Side-chain changes in a minibinder against a Simonsiella muelleri ABM domain-containing protein

Target sequence: MIGAVSDCSVPLENQAEFEKLMSDFIRYTRRQPGCIYYDFGRVAGNSTQYIVVQKWATEADLENYLADPEFRLKVMKIIKLAKDLLAVETFNLLI

Starting binder sequence: MAEEYTERLERLMEELVEIGEELVEVKREDPDLPYSSYRDLAIRYIDVAEELLELALEGLRKAGGESKEKFREYYEAEAALFKRFLRFMFRRRR

Predicted structure:
């Protein structure tokens, strides 16, 4: 199993649109083969920072999704709303 | 009509590669440079990638025979480049 954590900052004026696009993106993503978990939230005490947490059955499932044109088109719109893109960590789940 | 799409795809692919090389060079010169410092260049990359992907998908829908394979090549190339772009943008730790 593969876990992933990423975060970004989104200026206040873009947050309503960001959350709308992210909600649509997450509904699409949760239906994809091998997606076990996908959600996002605003960081408590930091009004502009968001965290995304995801879990995939296999590395191949995640790789196939990254190649999906619908994923790419949706992500392209979302990234443009961010002020900063901070970190992505991917890891093997040991248990 | 398919040839016209192919010529535009070729120009977009060239531009995408050029912007990608600029992005790599910016971070090579200063690996700690914050995204906000190259955000405009990254957005330009995304705009070109979006147009390239949309044209490749349209070509795949409409083309037959040998032309369809050419559009598939652009579609697959953009997918690979976009994956590298995401890895580049999000500063992976080892």
């Amino acid at each position: 199993m593969i876990g992933a954590v990423s975060d970004c900052s989104v200026p206040l004026e873009n947050q309503a649109e960001f959350e709308k696009l992210m909600s649509d993106f997450i509904r699409y993503t949760r239906r994809q083969p091998g997606c076990i978990y996908y959600d996002f939230g605003r960081v408590a005490g930091n009004s502009t920072q968001y965290i995304v947490v995801q879990k995939w059955a296999t590395e191949a499932d995640l790789e196939n999704y990254l190649a999906d044109p619908e994923f790419r088109l949706k992500v392209m719109k979302i990234i443009k709303l961010a002020k900063d893109l901070l970190a992505v960590e991917t890891f093997n789940l040991l248990i | 009509m398919a040839e016209e799409y192919t010529e535009r795809l070729e120009r977009l692919m060239e531009e995408l590669v050029e912007i990608g090389e600029e992005l790599v060079e910016v971070k090579r010169e200063d690996p700690d440079l914050p995204y906000s410092s190259y955000r405009d260049l990254a957005i330009r990359y995304i705009d070109v990638a979006e147009e390239l992907l949309e044209l490749a998908l349209e070509g795949l829908r409409k083309a037959g025979g040998e032309s369809k394979e050419k559009f598939r090549e652009y579609y697959e190339a953009e997918a690979a480049l976009f994956k590298r772009f995401l890895r580049f943008m999000f500063r992976r730790r080892r």

The site on this ABM domain-containing protein combines a helical face, where nonpolar P69, F71, L73, M76 and I79 lie among charged E63, R72, K77 and K80, with a strand and loop running from K83 to T90. The 94-residue binder covers it with its second and third helices and its tail. All structures and effects described here are computed, and real binding may differ. Each trial modifies the working design, the best so far.

1. E50->K/F82->D/K83->R gives a large predicted loss, and no reliable complex emerges. Binder E50 pairs with target K77 and K80, which a lysine would probably repel. Aspartate also puts charge where binder F82 rests against target R72, V75 and M76. Arginine could preserve the salt bridge to target E63, but no mutation is tested separately.

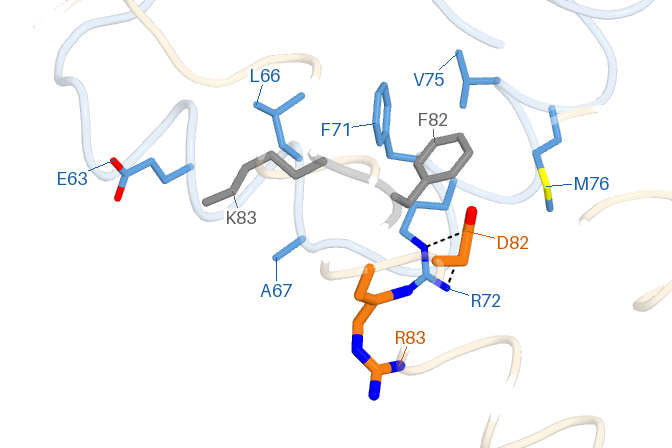
F82->D/K83->R near target E63, R72, V75 and M76, with old side chains gray, new ones orange and target residues blue. Only one of the repeated predictions is pictured each time, with dashes for its possible hydrogen bonds; the discussion ignores those that don't recur across predictions.

2. With E54->L/F90->V/R91->P, predicted affinity is higher, and this becomes the working design. Leucine keeps the contact with target L73 and is a better chemical match than glutamate. Valine trades target I79 for A87 while still touching L85 and V88. Proline meets target L86, and the backbone hydrogen bond to target V88 shifts from binder position 90 to 91. Binder Y35 and S36 also add hydrogen bonds to target D84. The credit cannot be divided among the mutations.

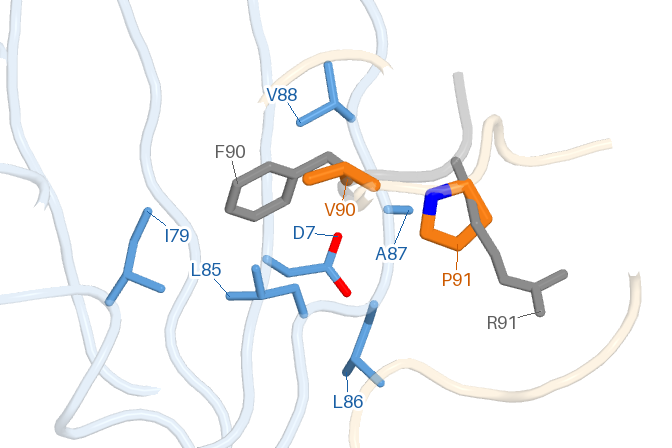
F90->V/R91->P beside target I79, L85, L86, A87 and V88.

3. P91->V leaves predicted affinity about the same, so proline stays. Valine only grazes target L86 and A87, and the backbone bond to V88 disappears. Elsewhere, binder Y35 gains contact with target I79 while S36 and R39 lose some packing, changes that may cancel.

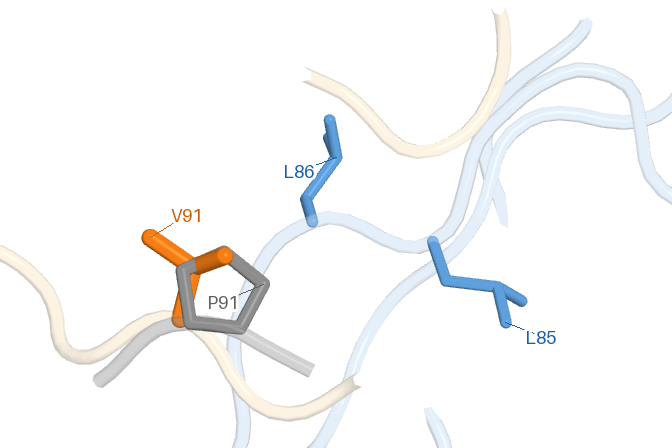
P91->V beside target L85 and L86.

4. A49->K/L57->Y/E78->N is predicted to bind far worse, with no dependable placement. Asparagine cannot replace the salt bridge from binder E78 to target R72. Lysine brings length and charge near target M76, and tyrosine may crowd target P69, where leucine fits.

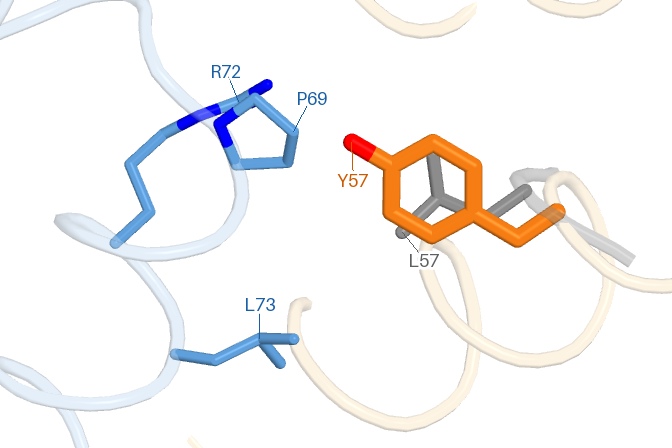
L57->Y, laid onto the earlier pose, near target P69, R72 and L73.

5. The predicted effect of R93->Y is neutral, and arginine is retained. Tyrosine gives up a salt bridge to target D7, keeps contact with A87 and adds E89, suggesting that this ion pair in the tail is replaceable.

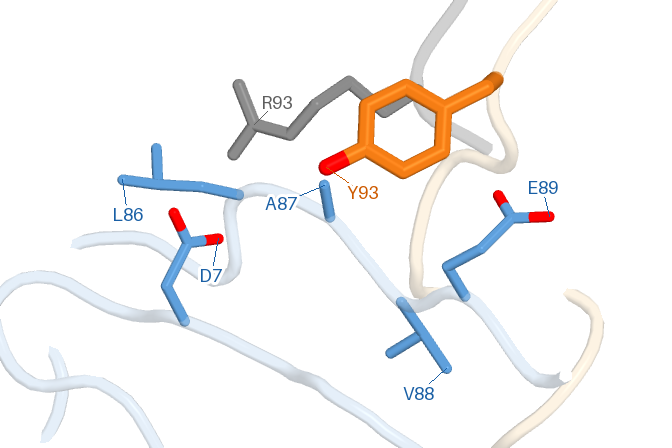
R93->Y near target D7, A87 and E89.

6. R92->K makes little predicted difference and is not adopted. Both positively charged side chains merely brush target V88, although binder M89 loses its contact with target I79 in the variant.

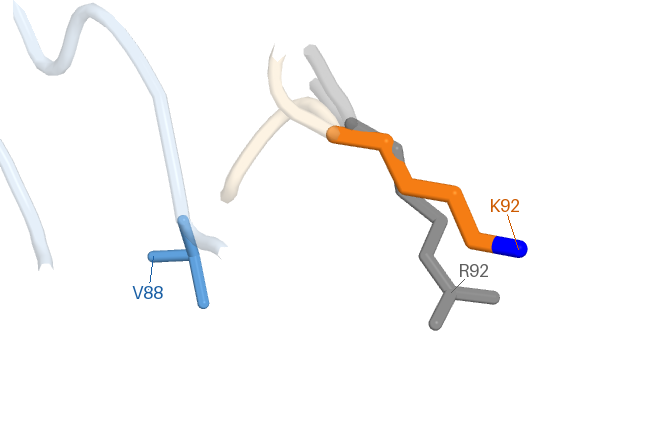
R92->K beside target V88.

7. For D47->S/L53->W/V90->T the predicted loss is large, and the binder finds no convincing position. Serine removes a salt bridge to target K80. Tryptophan may be too bulky for leucine's place against target P69, R72 and L73, while threonine adds polarity beside target L85, A87 and V88.

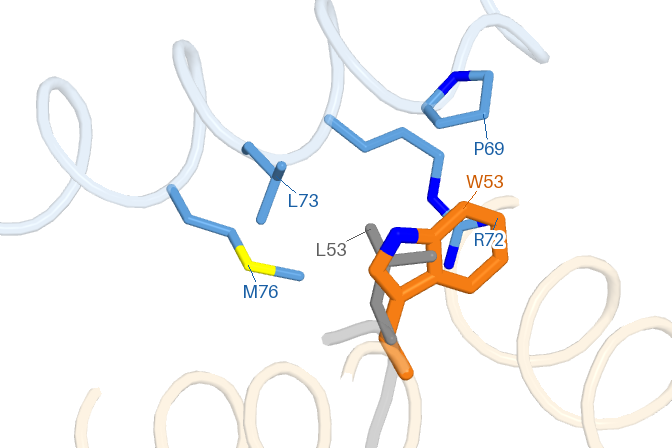
L53->W among target P69, R72, L73 and M76.

8. Predicted affinity is much lower with P34->H/Y35->R/I46->Y. Binder Y35 lies against target K83, D84 and L85, but neither the new arginine nor the neighboring histidine holds a stable contact, and binder S36 lets go of target D84. Tyrosine at 46 keeps target M76 and I79 but not K80. Detachment of the start of the second helix from the strand plausibly contributes to the loss.

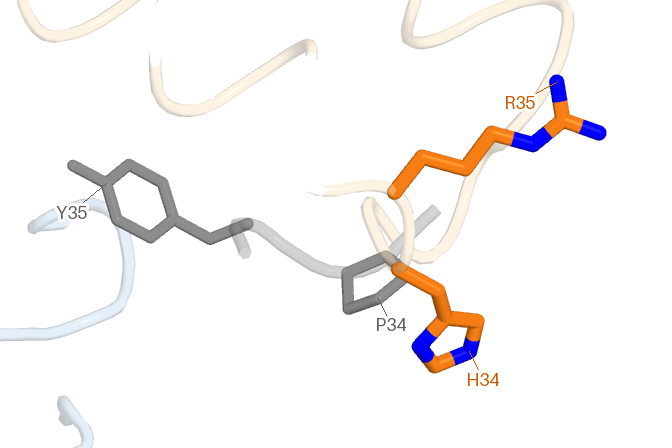
P34->H/Y35->R, with the old binder laid onto the new pose and no target residue near enough to draw.

9. Y35->L/I46->Q/F82->H has a strongly negative predicted effect, leaving the complex uncertain. Leucine removes the ring beside target K83 to L85. Binder I46 and F82 both touch target M76, so their more polar replacements probably weaken the same hydrophobic patch.

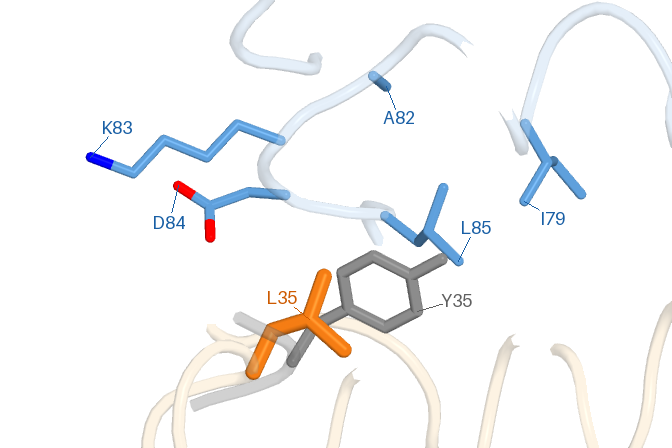
Y35->L beside target K83, D84 and L85.

10. E50->N/E78->D/K83->F brings a large predicted loss and no trustworthy arrangement. Asparagine and phenylalanine remove the charges that pair with target K80 and E63, respectively. Aspartate remains acidic but may be too short to reach target R72.

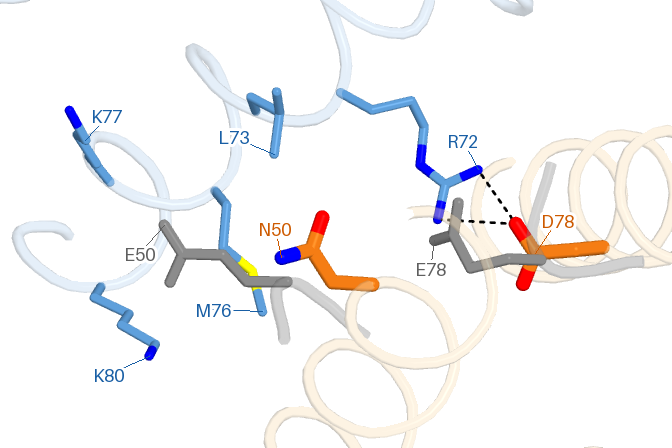
E50->N/E78->D facing target R72, M76, K77 and K80.

11. E50->I/R92->I/R93->Y is predicted to bind much worse. Isoleucine at 50 still touches target M76 but cannot bridge to K80. In the tail, binder I92 meets target V88 and hydrogen-bonds through its backbone to T90, while binder Y93 leaves target D7 and A87 for T90. Since R93->Y alone is neutral, the isoleucines, or the combination, are the likelier cause.

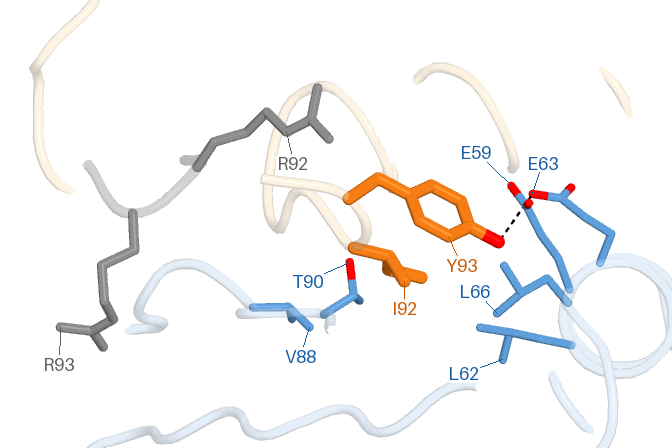
R92->I/R93->Y near target E59, E63, V88 and T90, with the old binder laid onto the new pose.

12. The predicted effect of Y35->S/I46->R/E78->R is strongly negative, with no settled binding mode. Serine removes most of the side chain lying along target K83 to L85. The arginines face target K80 and R72, where like charges would be expected to repel.

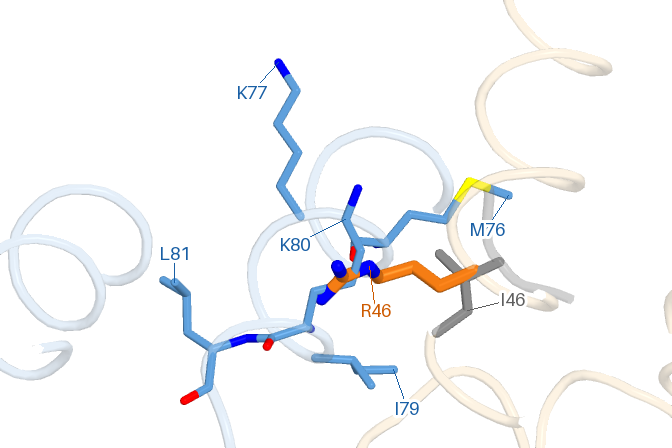
I46->R, laid onto the earlier pose, near target M76, I79 and K80.

13. M89->I yields a predicted gain and joins the working design. Both residues, late in the third helix, touch target I79 and L85, and binder P91 actually loses contact with target L86. The contacts therefore do not explain the gain, though the less flexible, branched isoleucine may fit this nonpolar spot more snugly.

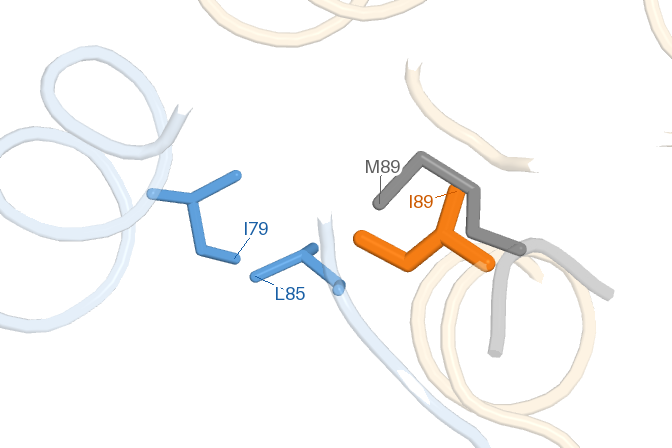
M89->I against target I79 and L85.

14. Y75->P lowers predicted affinity and is set aside. Tyrosine covers target P69 and hydrogen-bonds to R72, whereas proline offers only a backbone bond to R72 and may distort the third helix. New contacts from binder A79 to target R72 and binder P91 to target L86 apparently do not compensate.

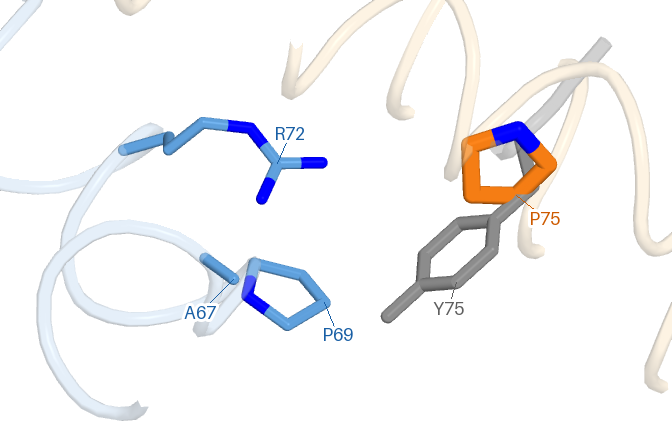
Y75->P near target A67, P69 and R72.

15. With E78->K/A79->R/I89->V, predicted affinity is far lower and the binder's placement is unresolved. Lysine reverses the charge paired with target R72, and arginine adds another positive charge nearby, where alanine only skims target A67 and R72. Valine also shortens the side chain against target I79 and L85.

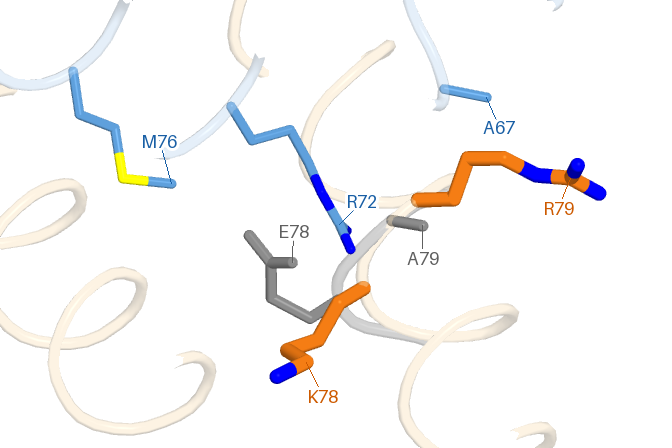
E78->K/A79->R near target A67, R72 and M76.

16. Y35->L/E50->D/L53->I produces a large predicted loss. Binder L35 keeps the backbone bond to target D84 and the contact with L85, but stops packing against K83 and D84. The shorter D50 hardly reaches target M76, and binder I53 loses target P69. The hydrogen bonds from binder Y75 to target R72 and binder P91 to target V88 also vanish, suggesting a broadly looser fit.

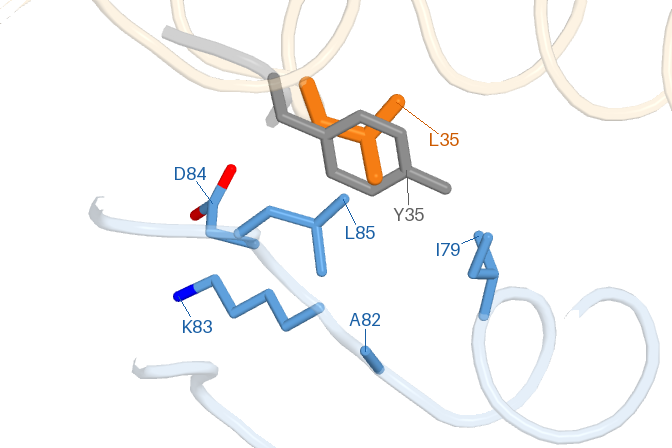
Y35->L beside target K83, D84 and L85.

17. Y35->F/I46->V/V90->M is predicted to bind better and becomes the working design. Phenylalanine preserves the contacts with target K83, D84 and L85, so the hydroxyl appears dispensable. Valine likewise keeps target M76, I79 and K80, while methionine retains L85 but leaves A87 and V88. These contacts do not account for the gain, and no single mutation can be credited.

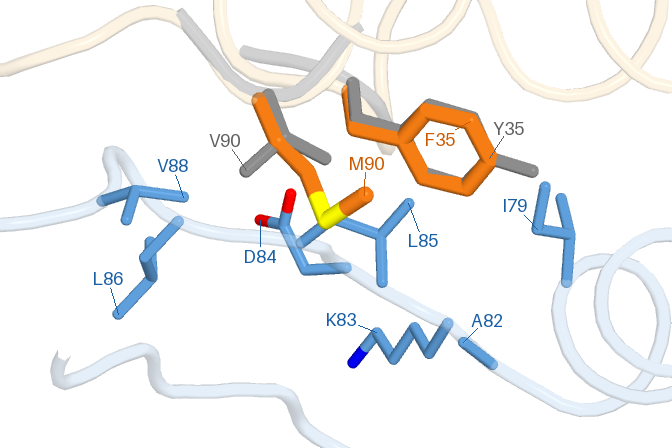
Y35->F/V90->M near target K83, D84, L85 and V88.

The best design overall carries Y35->F/I46->V/E54->L/M89->I/F90->M/R91->P. It has a confidently modelled interface and is predicted to bind far better than the starting binder.

Final binder sequence: MAEEYTERLERLMEELVEIGEELVEVKREDPDLPFSSYRDLAIRYVDVAEELLLLALEGLRKAGGESKEKFREYYEAEAALFKRFLRFIMPRRR

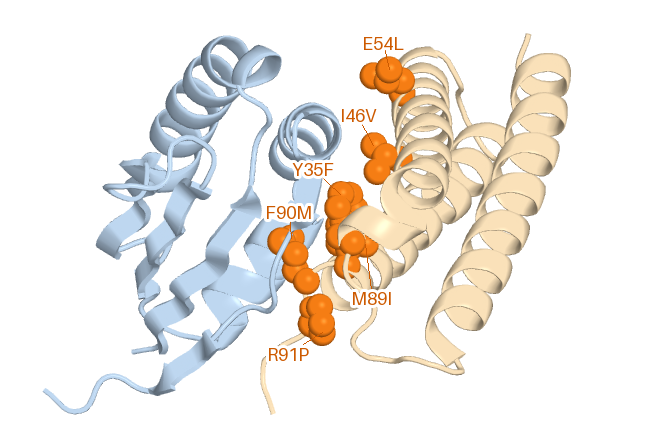
The final complex, with the target pale blue, the binder pale orange and side chains that differ from the start as orange spheres.

The predictions favor a nonpolar core over the target's helical face: a compact aliphatic residue at binder position 46 and phenylalanine at 82 around target M76, and leucines at 53, 54 and 57 with tyrosine at 75 across target P69 to L73. At the target's strand, they favor an aromatic ring at binder 35 with S36 bonding to target D84, isoleucine at 89 against target I79 and L85, and a hydrophobic residue at 90. Complementary charges border this core, with binder D47 and E50 facing target K77 and K80, binder E78 facing target R72, and binder K83 and R87 facing target E63. Binder positions 91 to 93 tolerate the single substitutions tried.

The predictions disfavor proline at binder 75. They also argue against removing, shortening or reversing the binder's acidic side chains, placing polar or oversized residues in the core, and losing the ring at 35, although these lessons come from combined mutations and are less certain for any one position.